Designing a nanobody against an Oceanospirillaceae cytoplasmic protein

An arginine stands out in this binding site as the only residue contributed by a helix; the rest come from loops and strands. The target is a cytoplasmic protein from Oceanospirillaceae, possibly just one domain of it, and the binder is a nanobody. Every structure here, and every gain, loss or lack of change, is estimated by computation rather than measured.

Target sequence: MQIDDAPDEGVIAIPYERLDKATLDAIAEDFVTREGTDYGDVEYSLQDKIAQVIEQLRRGEATLLYDPVQQTCHIQLTATLRQFGWQP

Starting nanobody: QVQLQESGGGLVQAGGSLRLSCAASGRTSSIKIMGWFRQAPGKEREFVAAIIRRGDFTYDADSVKGRFAISRDNAKNTVYLQMNSLKPEDTAVYYCAAITGGRPFDTEENANYWGQGTQVTVSS

Predicted structure:
Amino acid sequence: MQIDDAPDEGVIAIPYERLDKATLDAIAEDFVTREGTDYGDVEYSLQDKIAQVIEQLRRGEATLLYDPVQQTCHIQLTATLRQFGWQP
Amino acid sequence: QVQLQESGGGLVQAGGSLRLSCAASGRTSSIKIMGWFRQAPGKEREFVAAIIRRGDFTYDADSVKGRFAISRDNAKNTVYLQMNSLKPEDTAVYYCAAITGGRPFDTEENANYWGQGTQVTVSS
Repeated sequence: MQIDDAPDEGVIAIPYERLDKATLDAIAEDFVTREGTDYGDVEYSLQDKIAQVIEQLRRGEATLLYDPVQQTCHIQLTATLRQFGWQP
Repeated sequence: QVQLQESGGGLVQAGGSLRLSCAASGRTSSIKIMGWFRQAPGKEREFVAAIIRRGDFTYDADSVKGRFAISRDNAKNTVYLQMNSLKPEDTAVYYCAAITGGRPFDTEENANYWGQGTQVTVSS
């Protein structure tokens, strides 16, 4: 494993409160669907899981990030970022 | 090591427009985010708008959304705040600020560098 995987090279924290709701919900949905969600639960758990992710953002357990190389936003668990040495 | 200089403030009637500029000089290669805060008399300094210097990503405060637009010169050392549909409530000293780390811009404690401020006064 290479130490050069450290996340401080490109990602920038974005205050989730400053995004419009539709954009934030879309990013949260991408996060939820990439975490291996059982598709059998989509209609019940999707809304609930999006709300849970937004609550995690509010509590600081997740962080909204912008990658300037990819020009994309994504959500990552804050603990995972800290494992790679990222400090907000 | 970074100096920020605002310009473009002034007196304008409600409904009018102004364009603020912020020129960065010195060791600017480390700057990741630039943007604007403002402070009205007797109030705390508040976030207005931010632009990430790579990739043209921007975000702004709800109070200015749809009226103000932040942008940058492709030469990468100047940002602009186009302020349209100005209201008396927009009267404040506007400060340019810069962040060199990955922290979010919308909290003044995270800014590494500040300009001196430029006064914007919106008369009714």

Residues are numbered sequentially along each chain, without an antibody numbering scheme. Each candidate mutates the baseline, the best nanobody so far, and is compared with it. CDR1, CDR2 and CDR3 are the nanobody's variable loops.

What do F57V in CDR2 and D106P in CDR3 do?

Prediction: The effect is strongly negative. In the baseline, Phe57 packs against target Ile14, Tyr66 and Cys73, while Asp106 lies against Pro15 and forms a salt bridge with Arg18. Valine offers less nonpolar surface and proline has no charge, so either could be responsible. The candidate cannot be placed reliably on the target.

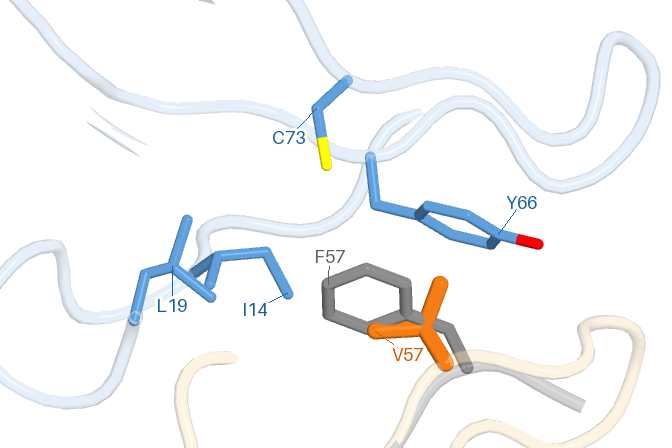
F57V overlaid on the baseline pose near Ile14, Tyr66 and Cys73, with the old side chain gray, the new one orange and target residues blue. These views use one predicted model apiece and draw its polar contacts as dashes; the description keeps to bonds found in a majority of the models.

How does Y59N in CDR2 fare with R103K in CDR3?

Prediction: The pair is expected to diminish binding, and its pose is uncertain. Tyr59 spans target Ile14, Pro15 and Arg18, and Arg103 rests on Pro88, hydrogen-bonding to its backbone. Asparagine probably cannot cover the same surface as the ring, though lysine may also contribute.

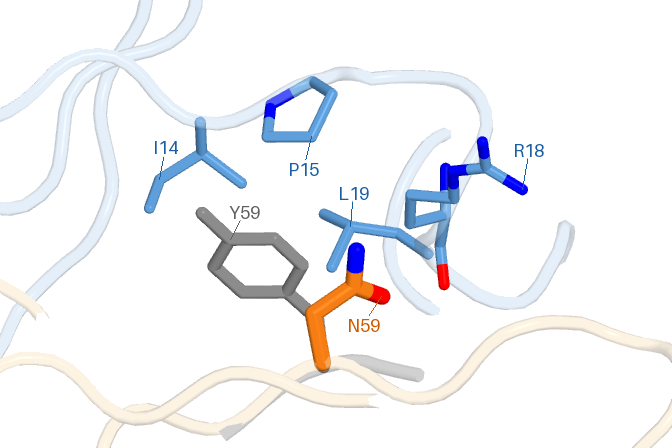
Y59N overlaid on the baseline pose near Ile14, Pro15 and Arg18.

What follows from G102L and D106E, both in CDR3?

Prediction: A large negative effect, with no dependable pose. Gly102 makes a backbone-to-backbone hydrogen bond with target Ala13. Leucine adds bulk there, while glutamate keeps the charge facing Arg18 but extends it farther. Either might disturb the loop's fit.

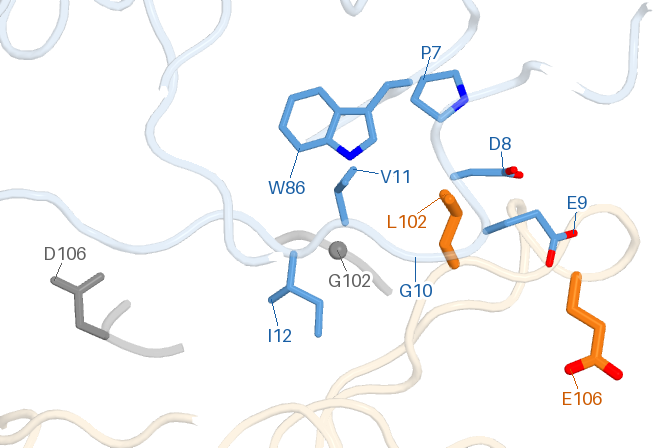
G102L and D106E overlaid on the baseline pose, with target Asp8, Val11 and Trp86.

What about R103N with P104E?

Prediction: These mutations are predicted to diminish binding sharply, and no trustworthy pose emerges. Pro104 sits on target Ala13 and Pro15, a nonpolar surface that seems ill suited to glutamate. Asparagine also shortens the side chain that reached Pro88.

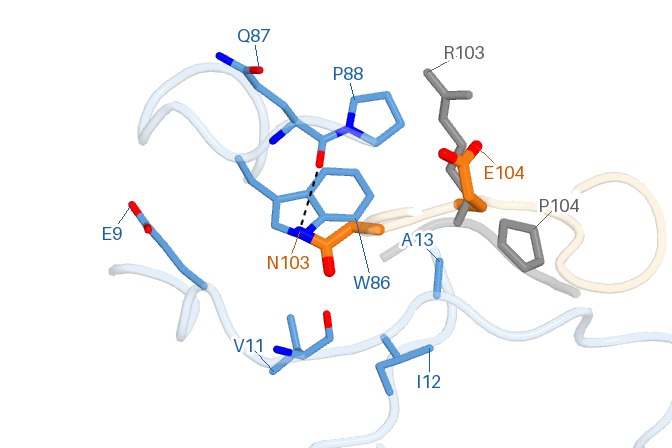
R103N and P104E, with target Ala13, Trp86 and Pro88.

What happens with T28H in CDR1 and N112D in CDR3?

Prediction: The effect is positive, and this candidate becomes the baseline. Neither position touches the target consistently before or after mutation, so the contacts do not explain the gain.

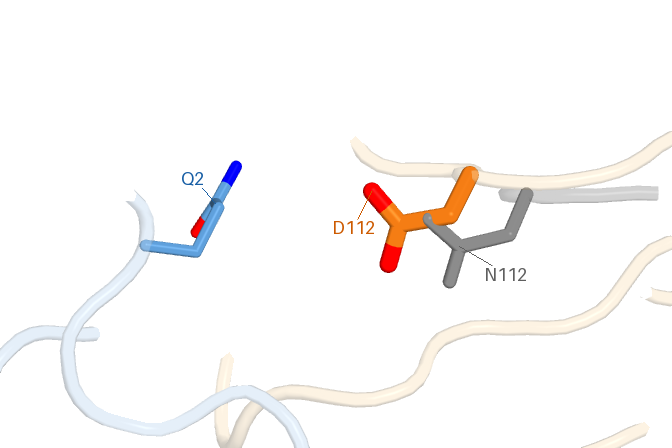
N112D, with target Gln2.

What if tryptophan enters both CDR2 and CDR3, as I52W and G102W?

Prediction: Modelled binding falls steeply, and the placement is unreliable. Ile52 packs against target Ile12 and Tyr66, and Gly102 bonds to the Ala13 backbone. A broad, rigid ring may crowd either spot.

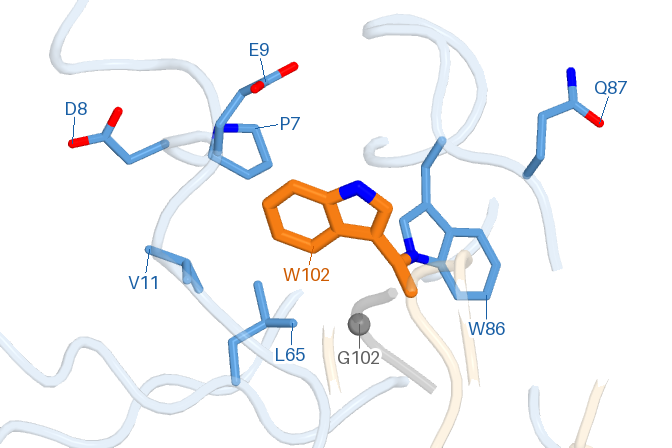
G102W, with target Asp8, Val11 and Trp86.

What does I52V do alone?

Prediction: It is predicted to boost binding greatly, and it joins the baseline. Val52 still packs against target Tyr66 but gives up isoleucine's contact with Ile12. Lost contact does not itself explain a gain; perhaps the smaller side chain lets CDR2 settle more comfortably.

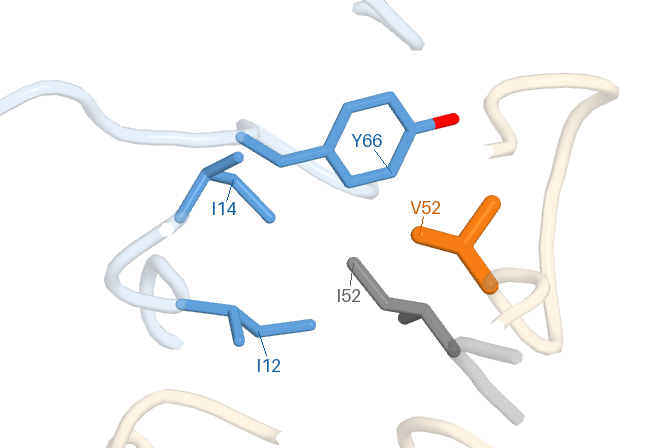
I52V, with target Ile12, Ile14 and Tyr66.

How does K32N in CDR1 combine with V52L?

Prediction: The effect is strongly negative. Asn32 keeps lysine's packing against target Ile12, and Leu52 reaches Ile14 as well as Tyr66. However, the nanobody's Arg54 loses a backbone hydrogen bond that it makes to Tyr66 in the baseline. Leucine may push CDR2 outward, although the loss of lysine's charge could matter too.

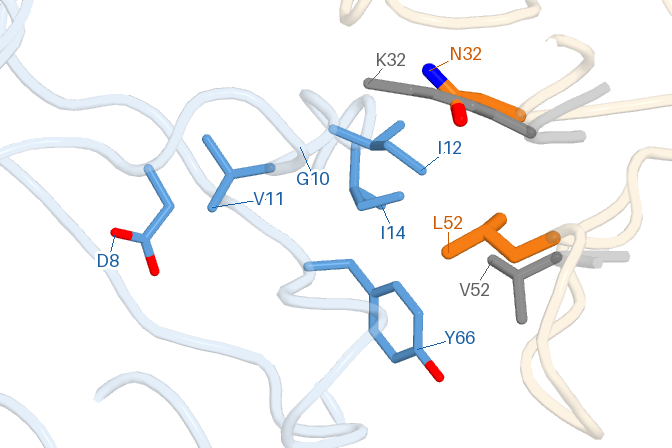
K32N and V52L, with target Asp8, Ile12, Ile14 and Tyr66.

What is the effect of D106V?

Prediction: This single mutation is expected to diminish binding greatly, leaving the pose unresolved. Valine might pack against target Pro15 as aspartate does, but it cannot form the salt bridge with Arg18. That charge pair probably helps anchor CDR3.

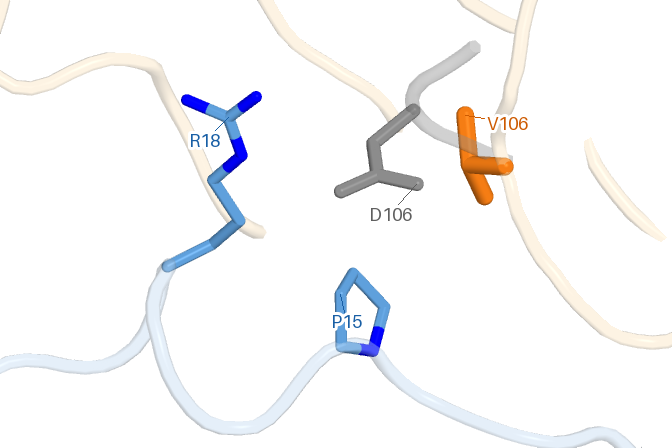
D106V overlaid on the baseline pose near Pro15 and Arg18.

How do P104Y and D106Y perform?

Prediction: The result is strongly negative, without a credible pose. One tyrosine replaces the compact proline on target Ala13 and Pro15; the other removes the acidic partner of Arg18. Crowding and lost charge are both plausible causes.

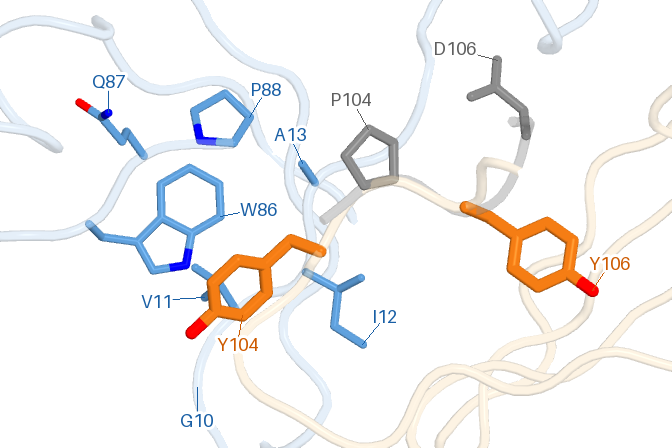
P104Y and D106Y overlaid on the baseline pose, with target Ala13, Trp86 and Pro88.

What comes of K32T with V52W?

Prediction: Computed binding drops heavily, and the nanobody's position is uncertain. Threonine shortens the side chain lying on target Ile12, and tryptophan greatly enlarges the one against Tyr66. The outcome fits limited room at position 52, but does not isolate that cause.

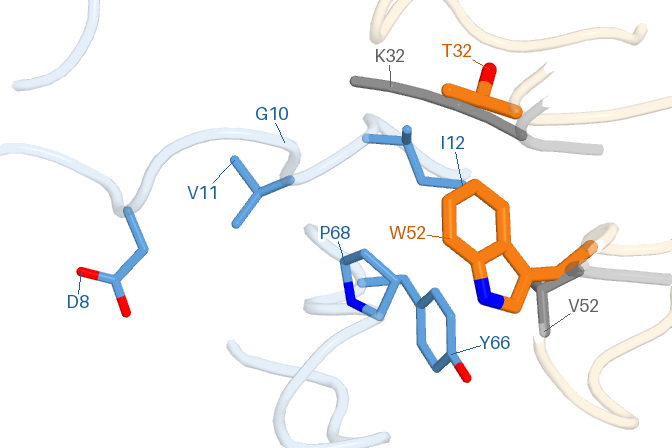
V52W and K32T, with target Asp8, Ile12 and Tyr66.

What does T100S in CDR3 do?

Prediction: The effect is essentially neutral, and the baseline keeps threonine. Thr100 has no consistent target contact, and serine only grazes Asp8, so the missing methyl group seems to matter little.

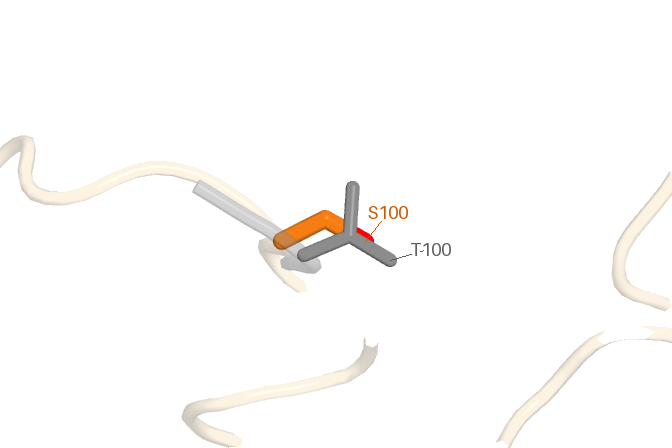
T100S, with no target residue close enough to draw.

What about G101N and P104L in CDR3?

Prediction: They are predicted to diminish binding substantially. Position 101 makes no lasting contact either way. Leu104 retains proline's contacts with target Ala13 and Pro15 and adds Ile14, yet the nanobody's Arg54 loses its backbone hydrogen bond to Tyr66. Replacing flexible glycine or rigid proline may reshape the loop in a way that extra packing cannot offset.

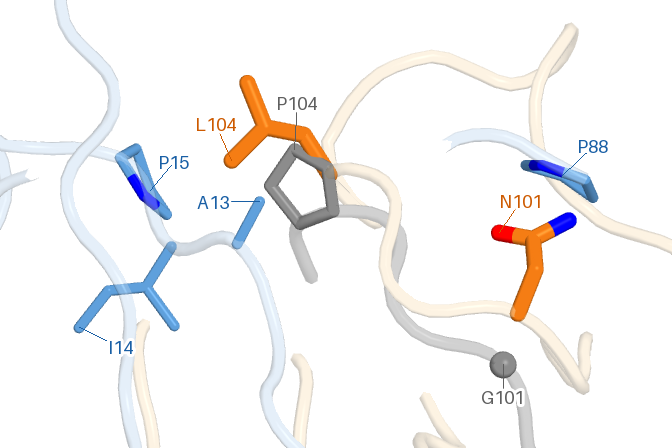
P104L and G101N, with target Ala13, Ile14 and Pro15.

How do I99Q and G102R in CDR3 fare?

Prediction: The effect is positive, and both enter the baseline. Arg102 keeps glycine's backbone bond with target Ala13, adds a salt bridge with Asp8, and packs against Trp86 and Pro88. Gln99 brushes Ile12, where isoleucine made no regular contact, while the nanobody's Ile33 loses its packing there. Arginine's flexible, charged side chain seems to suit this acidic and nonpolar patch, though the gain belongs to the pair.

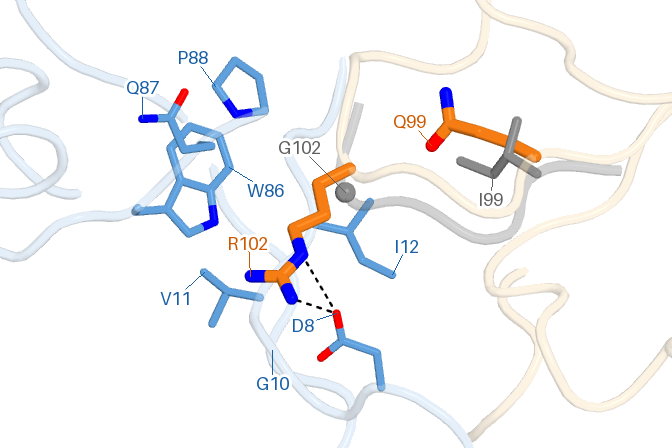
G102R and I99Q, with target Asp8, Ile12, Trp86 and Pro88.

What happens with F57R?

Prediction: A large negative effect, and no convincing pose. In this baseline, Phe57 nestles among target Ile14, Leu19, Tyr66 and Cys73. Arginine would bring a charge into that hydrophobic patch and probably fill it less well than a ring.

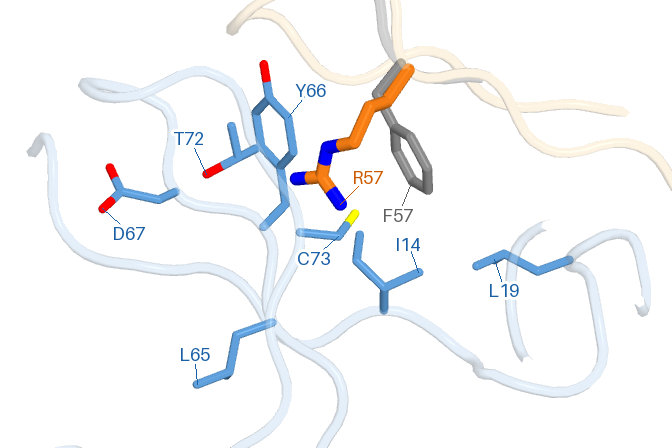
F57R overlaid on the baseline pose near Ile14, Leu19, Tyr66 and Cys73.

How does R54N in CDR2 combine with F105L in CDR3?

Prediction: The pair is expected to diminish binding. Arg54 packs against target Glu9 and Pro68, with a salt bridge to Glu9 and a backbone hydrogen bond to Tyr66; asparagine merely skims Pro68. Leu105 loses phenylalanine's faint touch on Ala13 and Pro15. The nanobody's Lys32 also loses its salt bridge with Asp8 and its packing on Ile12, which Ile33 and Val52 now contact. The lost charge pairs may outweigh that new packing.

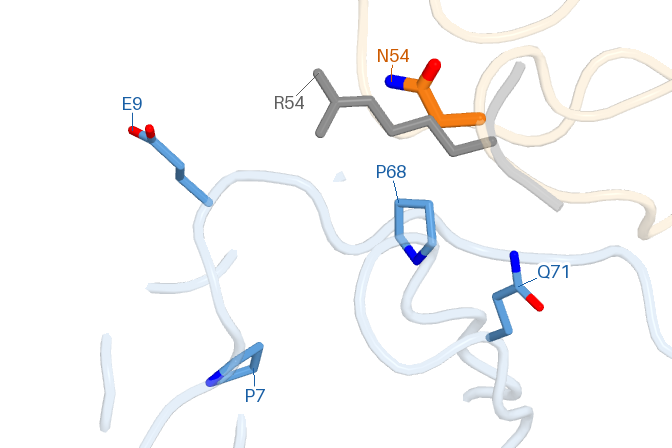
R54N, with target Glu9, Pro68 and Gln71.

What do P104Y and D106T do together?

Prediction: The effect is strongly negative. Tyr104 adds target Ile14 to proline's contacts with Ala13 and Pro15, but Thr106 holds neither Pro15 nor Arg18. The nanobody shifts: its Phe47 leaves Arg18 and its Lys32 leaves Asp8, while its Ile33 and Val52 meet Ile12 and its Asp56 gains a backbone hydrogen bond to Tyr66. These new contacts apparently cannot replace the lost salt bridges.

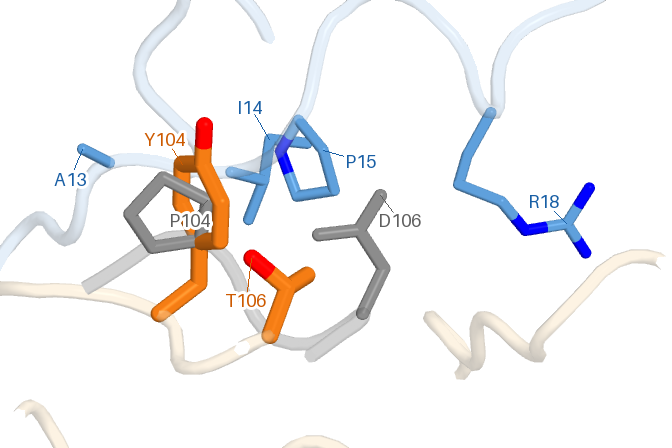
P104Y and D106T, with target Ala13, Ile14, Pro15 and Arg18.

The best design overall carries T28H, I52V, I99Q, G102R and N112D. It is predicted to bind far better than the starting nanobody, with a confidently modelled interface.

Final nanobody: QVQLQESGGGLVQAGGSLRLSCAASGRHSSIKIMGWFRQAPGKEREFVAAIVRRGDFTYDADSVKGRFAISRDNAKNTVYLQMNSLKPEDTAVYYCAAQTGRRPFDTEENADYWGQGTQVTVSS

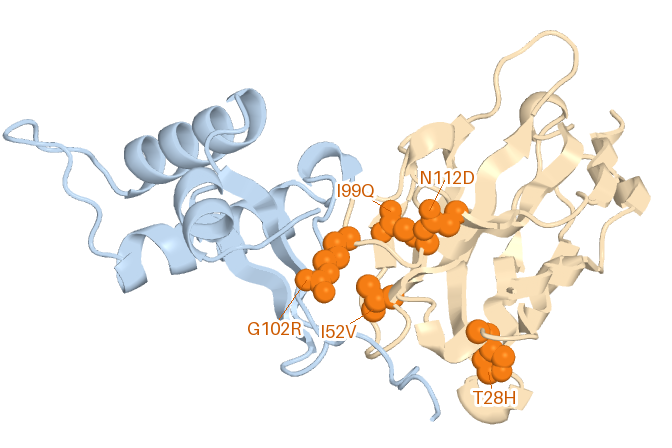
The final complex, with the target pale blue, the nanobody pale orange and side chains that differ from the start as orange spheres.

Against this target, the predictions favor a nonpolar center with complementary charges around it. The nanobody's Phe57 and Tyr59 supply aromatic rings for the surface around target Ile14, small Val52 sits against target Tyr66, and compact Pro104 covers target Ala13 and Pro15. Target Arg18 pairs with Asp106 and is also held by framework residues Phe47 and Lys65. The target's acidic loop takes positive side chains, Lys32 and Arg102 at Asp8 and Arg54 at Glu9, while Arg102 and Arg103 cover target Pro88.

The predictions argue most directly against a charge like arginine's at nanobody position 57 and against losing aspartate at 106. Paired mutations also suggest avoiding larger side chains at 52, replacements for Pro104, and leucine or tryptophan at 102. The favored designs preserve the backbone hydrogen bonds to target Ala13 and Tyr66, and extra packing does not appear to compensate for losing such a bond or a salt bridge.